The target is a bacterial DUF4160 domain-containing protein, or possibly one domain of it: MGKIYSGDGWIIKVHCDDHPPIHAHVMHADGKASVAIDGSVINSGVPAKVMAEATRWILDNPAVVEAEWTKMNDPRKR

The starting binder is an antibody Fv: VH: EVQLVQSGAEVKKPGESLKISCKGSGYSFTNYPIGWVRQMPGKGLEWMGIILILADITRYSPSFQGQVTISADKSITTAYLQWSSLKASDTAMYYCARHEWGRGFDYWGQGTLVTVSS VL: DIVMTQTPLSSPVTLGQPASISCRSSQSYPRRTGRYYLSWLQQRPGQPPRLLIYDVSNRFSGVPDRFSGSGAGTDFTLKISRVEAEDVGVYYCMQVYRTRITFGGGTKVEIK

A model of the two together, with the target as the first chain:
Amino acid sequence: MGKIYSGDGWIIKVHCDDHPPIHAHVMHADGKASVAIDGSVINSGVPAKVMAEATRWILDNPAVVEAEWTKMNDPRKR
Amino acid sequence: EVQLVQSGAEVKKPGESLKISCKGSGYSFTNYPIGWVRQMPGKGLEWMGIILILADITRYSPSFQGQVTISADKSITTAYLQWSSLKASDTAMYYCARHEWGRGFDYWGQGTLVTVSS
Amino acid sequence: DIVMTQTPLSSPVTLGQPASISCRSSQSYPRRTGRYYLSWLQQRPGQPPRLLIYDVSNRFSGVPDRFSGSGAGTDFTLKISRVEAEDVGVYYCMQVYRTRITFGGGTKVEIK
């Protein structure tokens, strides 16, 4: 399912068949966000404290995000 | 319309501090990183660093780490580039630019000319 | 670190003729991602840079169709099909890698 990190009440995951650029999704009870490994963000309701923690993790772990992206968006699934 | 408006030209002496600004308008300021780019007279473009405004996270080029401070104030949609002690070699044009989703810098400020001389 | 090498350093061109600018990156992203985060900037004399092409081949808003981009792997090309007087300036390739931005050294296009 593409989950790569769990926080307190929130997770980070990579979706399959997603569009570039490489990004991860932050899922929280109050909303969701998209965070690209280049630092671009779209936030819909995720609390600011969670966004800061999640964005920091994504930018500190770009290889994990890239690896999961490659796995979830493998061209052999075309 | 997306606009980045920079503060005016500066003439300074070595050792002085300086903070220049870049005000964004016409878009959701916190959704897009702001980068700073130096262009020395007659030279090419040099990436200095970038700030992820929503999370207040800054990343610097190795060449500029420890040399400048990049910051932002979300309440007035403004990013900053700051020196604690200017050198003559800091004489250059400085641009801010907005970064969009893998495109790189799509909208640029008009530039701030900084001149540092005795 | 990623190094972007542009050729030629200077491209004097007769008005109305084509120009071609090359950019070589020291690193390539895996083909599986399906994207090369490579863009082209134009800087006219006395002006800030402006985005021309993003994601290798997409023209940015307001960019004339005489500008086109192509490439893959580590090798990318910007073409101007018919050079006009307003196209004089310096052209930079720009690559995005994670949060890092790298510029090529620039190619000066001028009318001969």

Binder residues carry the label VH or VL and are numbered sequentially along each chain; unlabelled residues are the target's. All structures and binding outcomes here are predicted by a model, and none is measured.

At the site, the third VH loop lies against the target's strands around Asp38, while the second reaches the helix bearing Thr55 and Leu59. The VL loops meet Pro21 and the helical residues Pro62 and Glu66. Each candidate is made from the best design so far, the baseline, and compared with it.

The first candidate has arginine in place of VH Trp101, whose ring, in the third loop, covers Pro21 and strand residues including Ser34, Ala36 and Ile42. On this prediction, the change would make binding stronger, and it enters the baseline. Arginine still lies against Pro21, Ala36 and Ile42, and it hydrogen-bonds to the side chains and backbones of Ser34 and Ser40. These bonds probably outweigh the backbone bonds lost at VH Asn31 and VH Gly102.

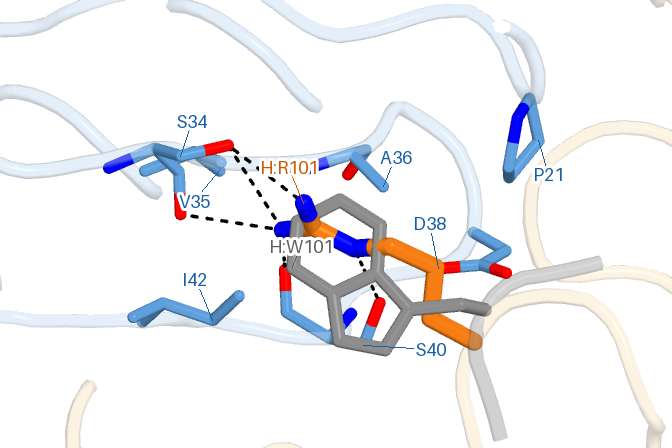
Arginine (orange) in place of VH Trp101 (gray), with target residues including Ser34, Ala36 and Ser40 in blue. These views use one predicted model apiece and draw its polar contacts as dashes; the text counts only contacts that most of the models share.

Tyrosine in place of VH Arg101 exchanges that partner of the serines for an aromatic ring. Against the baseline, it likely loses heavily on binding. Tyrosine touches Pro21, Ala36 and Asp38 and makes a backbone hydrogen bond with Ser40, which apparently cannot replace arginine's network.

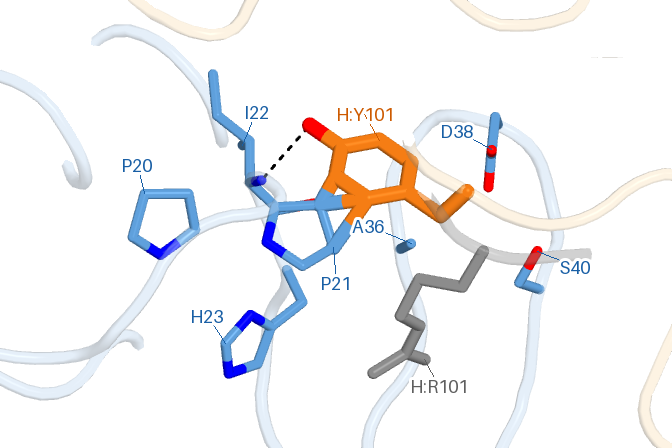
Tyrosine in place of VH Arg101, near Pro21, Ala36, Asp38 and Ser40.

Tyrosine in place of VL Arg98 alters a third-loop residue that rests on Pro62 and forms a salt bridge with Glu66. The candidate's predicted affinity decreases. Tyrosine contacts Ile37 and Pro62 and hydrogen-bonds to Glu66, but a neutral donor seems a poorer match for that carboxylate.

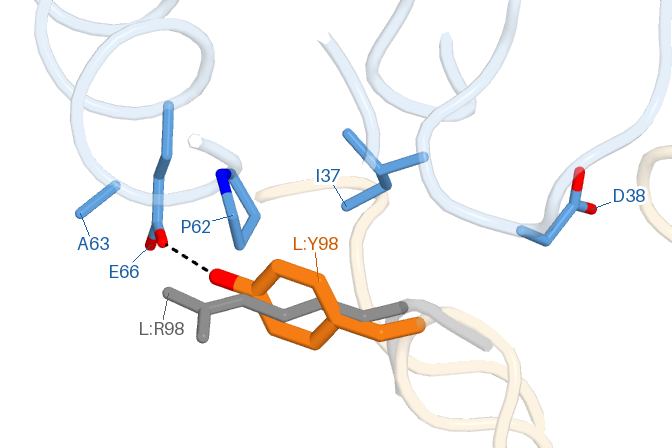
Tyrosine in place of VL Arg98, near Ile37, Pro62 and Glu66.

Arginine in place of VH Leu52 changes a second-loop contact with Gly39 and Leu59. The computed verdict is greatly reduced binding. The model cannot place this binder reliably, so no new contacts can be read; a long, charged side chain may not fit so close to the target's backbone.

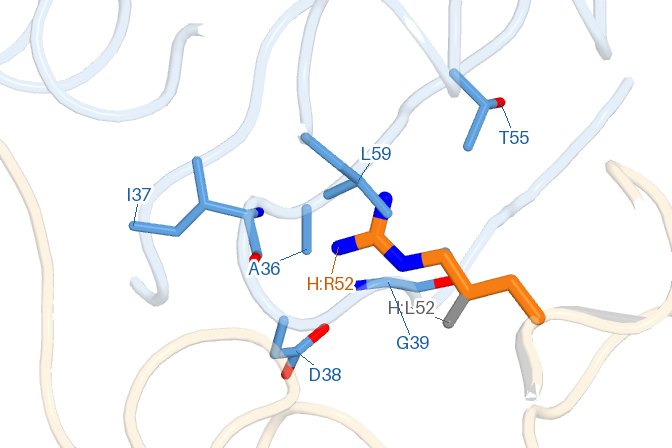
Arginine in place of VH Leu52, laid onto the baseline's pose near Gly39 and Leu59.

Methionine in place of VH Gly102 adds a side chain where the binder only grazes Pro21 and Asp38. Binding is predicted to be no different, and glycine stays. Methionine lies against Pro20 and Pro21, but the added contact brings no evident benefit.

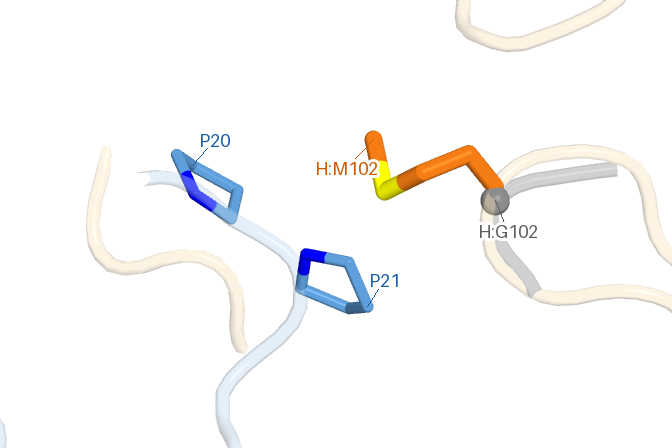
Methionine in place of VH Gly102, beside Pro20 and Pro21.

Valine in place of VH Ala55 enlarges a second-loop residue that touches Thr55. Against the baseline, it likely wins on binding, and it is carried forward. Valine reaches Met51 and Ala52 as well as Thr55, although VH Pro33 leaves Ser40. Its extra methyl groups probably cover the helix face more fully.

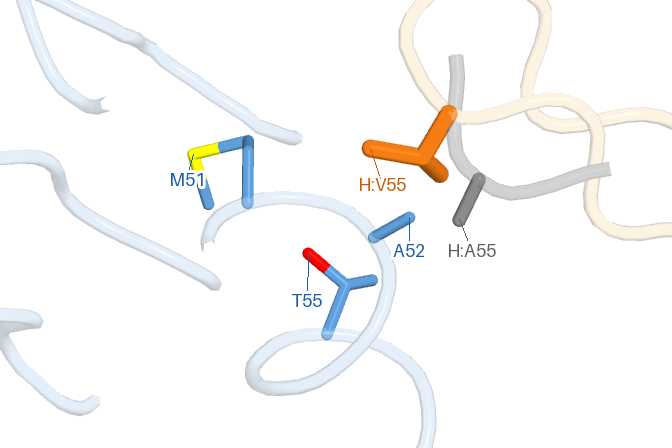
Valine in place of VH Ala55, beside Met51, Ala52 and Thr55.

Asparagine in place of VL Arg98 shortens and neutralizes the side chain spanning Pro62 and Glu66. Modelled affinity falls sharply. Asparagine keeps only Pro62, and VL Thr99 parts from Asp38. VL Tyr97 gains a hydrogen bond to Glu66, seemingly too little to offset the lost salt bridge.

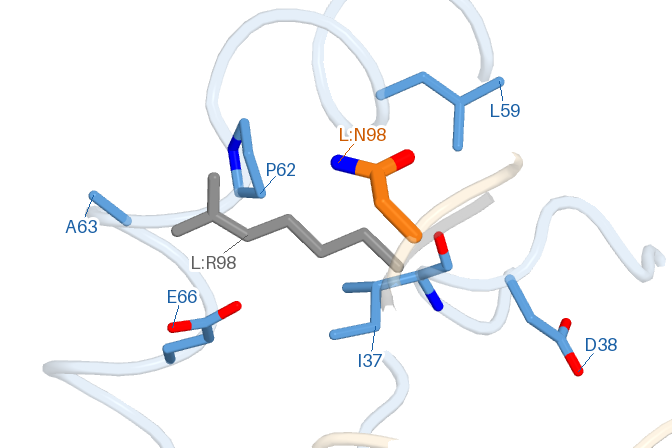
Asparagine in place of VL Arg98, near Pro62 and Glu66.

Isoleucine in place of VH Leu52 moves the branch point of a side chain now resting on Gly39. The predicted verdict is essentially unchanged binding, so the baseline keeps leucine. Isoleucine makes the same contact, as might be expected from its similar size and hydrophobicity.

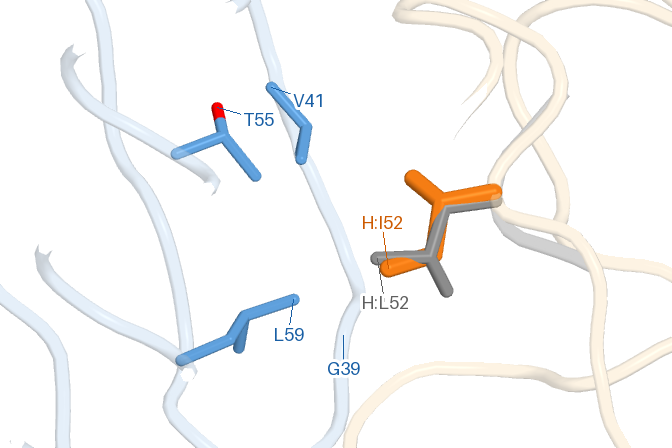
Isoleucine in place of VH Leu52, near Gly39, Val41 and Leu59.

Aspartate in place of VL Pro30 puts a charge at a first-loop position with no lasting target contact. On this prediction, binding would be about the same, and the change is set aside. Aspartate also finds no steady partner, which probably explains the tie.

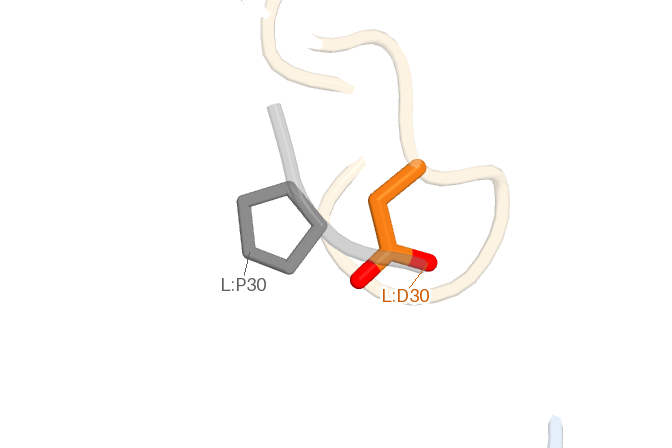
Aspartate in place of VL Pro30, with the earlier binder laid onto the new pose and no target residue near enough to draw.

Glutamine in place of VL Thr99 lengthens a third-loop residue that sits against Asp38 and Leu59. It likely loses to the baseline on binding. Glutamine retains Leu59 and hydrogen-bonds to the backbone of Ile37 but gives up Asp38, suggesting that compact threonine fits this space better.

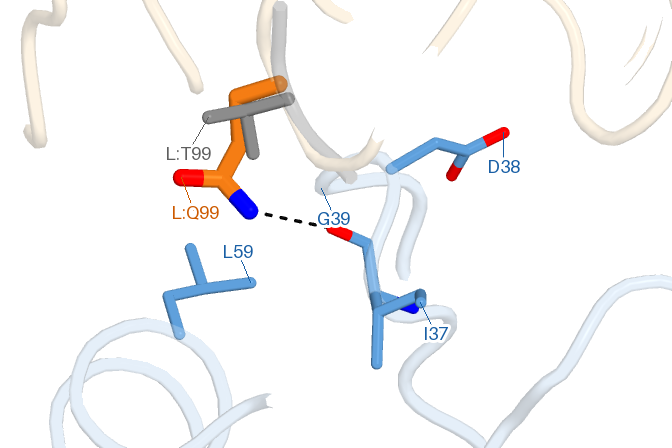
Glutamine in place of VL Thr99, near Ile37, Asp38 and Leu59.

Tyrosine in place of VL Arg98, the partner of Pro62 and Glu66, now recurs on the baseline carrying VH Val55. Predicted affinity decreases greatly. The ring contacts Ile37 and Glu66 and hydrogen-bonds to the latter; elsewhere, VL Gly34 gains a backbone bond with Ile22 and VH Arg101 loses its packing against Ser40. Again, a hydrogen bond appears unable to stand in for the charge pair.

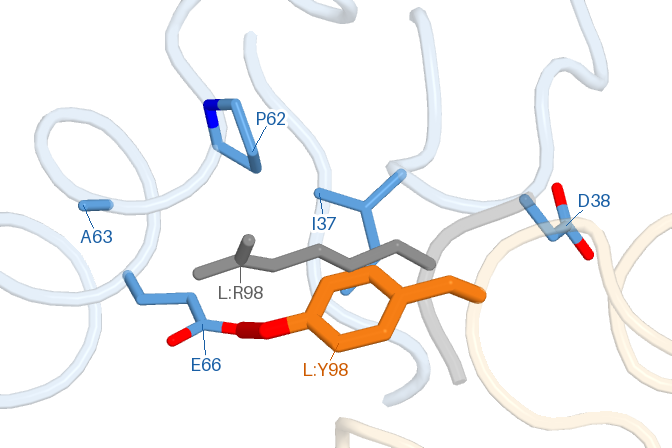
Tyrosine in place of VL Arg98, with Ile37, Pro62 and Glu66.

One candidate combines glutamate in place of VL Arg32, which only brushes Thr70, with leucine in place of VL Arg98, which meets Pro62 and Glu66. The computed verdict is much weaker binding. Glutamate has no stable contact, leucine touches Ile37 and Pro62 without engaging Glu66, and several VH contacts shift. The missing salt bridge is a plausible cause, but the two changes cannot be separated.

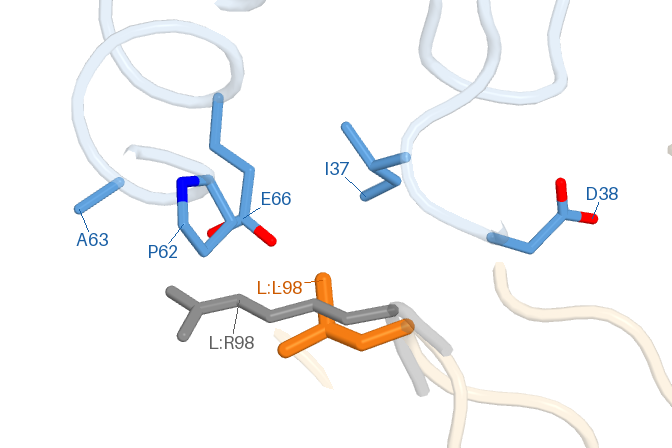
Leucine in place of VL Arg98, near Ile37, Pro62 and Glu66.

Another pairs arginine in place of VL Gly34, which skims Pro20 and Ile22, with glycine in place of VL Arg98, the contact for Pro62 and Glu66. On this prediction, binding would be far weaker. The new arginine rests on Pro20, while the glycine scarcely reaches Ile37 and Asp38. Neither change is isolated here, though a positive charge elsewhere seems no substitute for one at Glu66.

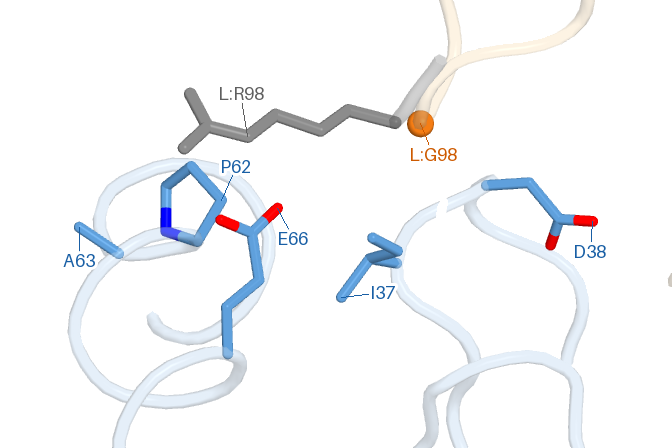
Glycine in place of VL Arg98, with Ile37, Asp38 and Glu66.

Alanine in place of VL Arg98 trims the side chain that meets Pro62 and Glu66 to a methyl group. Against the baseline, it likely loses on binding by a wide margin. Alanine only grazes Ile37 and Asp38. VL Tyr97 engages Glu66 and VL Arg35 touches Ile22, apparently without making up for the lost reach and charge.

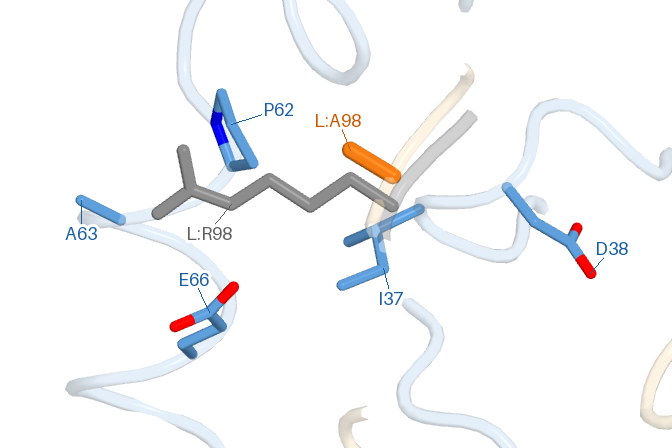
Alanine in place of VL Arg98, with Ile37, Asp38 and Glu66.

Methionine in place of VH Arg101 alters the residue that lies along Pro21, Ala36 and Ile42 and bonds to Ser34 and Ser40. Expected affinity drops steeply. Methionine touches Pro21, Ala36 and Ser40 but makes none of those hydrogen bonds, so length and flexibility alone appear insufficient.

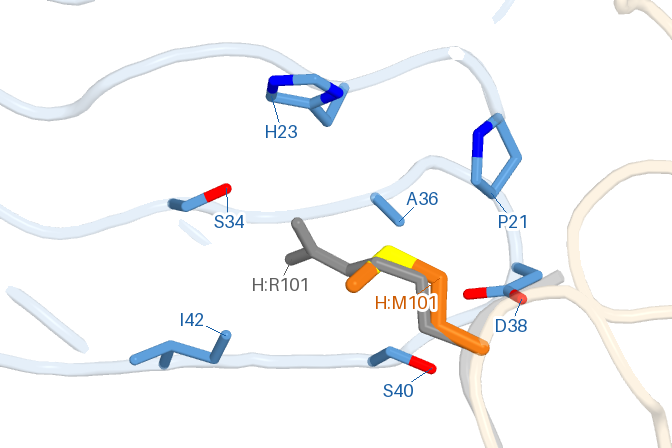
Methionine in place of VH Arg101, near Pro21, Ser34, Ala36 and Ser40.

Isoleucine in place of VH Leu52, on Gly39, next comes with leucine in place of VH Phe105, a third-loop residue without steady target contact. The predicted verdict is improved binding, and both changes join the baseline. Isoleucine still rests on Gly39 and the new leucine has no lasting partner, so the contacts do not explain the gain. Since isoleucine alone ties, the change at VH 105 may matter, alone or in combination, perhaps through loop packing.

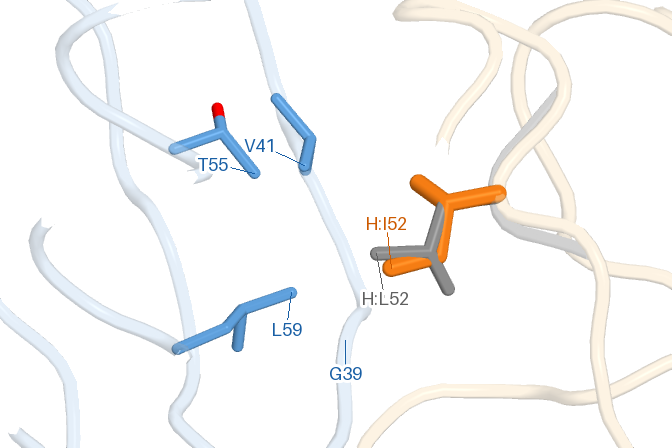
Isoleucine in place of VH Leu52, with Gly39, Val41, Thr55 and Leu59.

Arginine in place of VL Tyr97 brings a charge to a position in marginal contact with Glu66. Binding is predicted to be about the same, and tyrosine stays. Arginine does form a salt bridge with Glu66, but VL Arg35 and VL Arg98 already pair with that carboxylate, perhaps leaving little to gain.

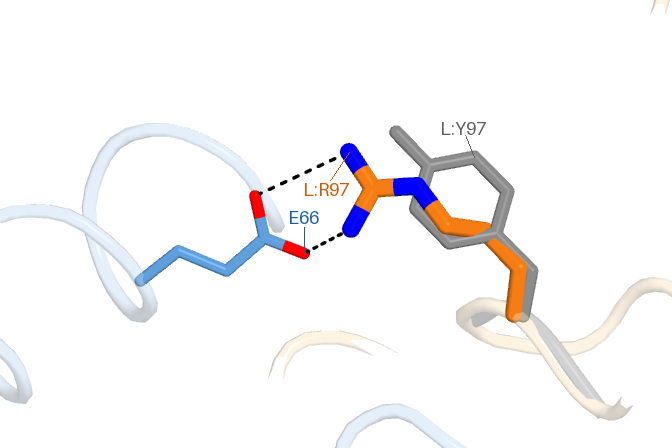
Arginine in place of VL Tyr97, beside Glu66.

Arginine in place of VL Gly34, this time alone, changes a residue that just brushes Ile22. It likely ties with the baseline on binding and is not kept. Arginine lies against Pro20 to no clear effect, which suggests that the earlier pair suffers mainly from losing VL Arg98.

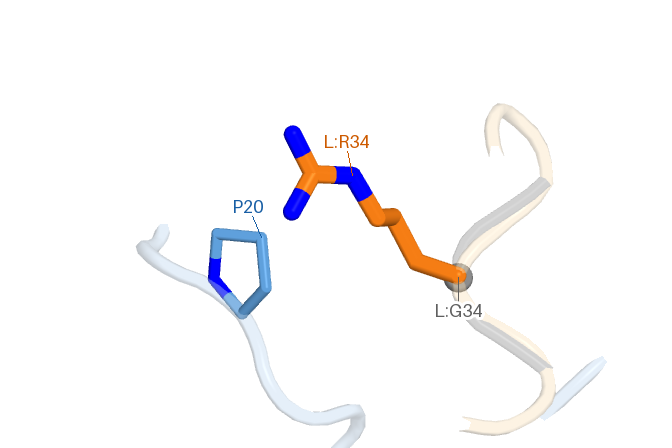
Arginine in place of VL Gly34, beside Pro20.

The best design of the series carries VH Ile52, VH Val55, VH Arg101 and VH Leu105, with VL unchanged, and is predicted to bind far better than the start: VH: EVQLVQSGAEVKKPGESLKISCKGSGYSFTNYPIGWVRQMPGKGLEWMGIIIILVDITRYSPSFQGQVTISADKSITTAYLQWSSLKASDTAMYYCARHERGRGLDYWGQGTLVTVSS VL: DIVMTQTPLSSPVTLGQPASISCRSSQSYPRRTGRYYLSWLQQRPGQPPRLLIYDVSNRFSGVPDRFSGSGAGTDFTLKISRVEAEDVGVYYCMQVYRTRITFGGGTKVEIK

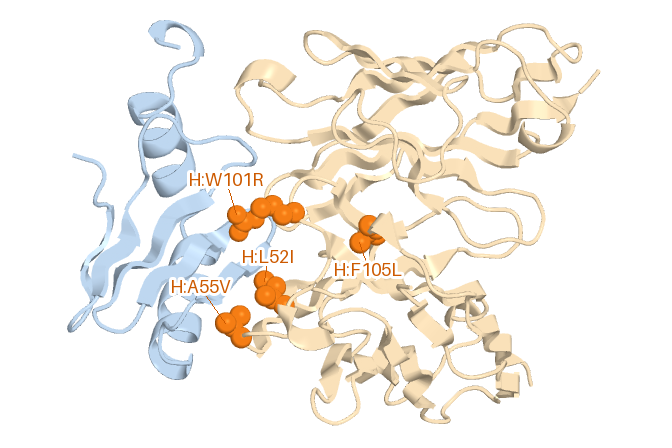
The whole final complex, with the target pale blue, the binder pale orange and the side chains that differ from the start as orange spheres.

The predictions favor a binder anchored by two arginines. At VH 101, arginine hydrogen-bonds to Ser34 and Ser40 and outranks tryptophan, tyrosine and methionine. At VL 98, it lies across Pro62 and pairs with Glu66, and every candidate lacking it fares worse. The second VH loop is best served by modest hydrophobic side chains: valine at VH 55 against the helix, and isoleucine or leucine at VH 52 against Gly39, with the best design pairing isoleucine with VH Leu105. Threonine is preferred to glutamine at VL 99. In the final model, VH His99 and VL Tyr37 also bond to Asp38, and VH Arg59 pairs with Asp60, though no candidate tests them.

Extra contact near Pro20 and a further charge at Glu66 bring no predicted gain. The changes to avoid, on these predictions, are arginine at VH 52 and a neutral side chain in place of either anchoring arginine.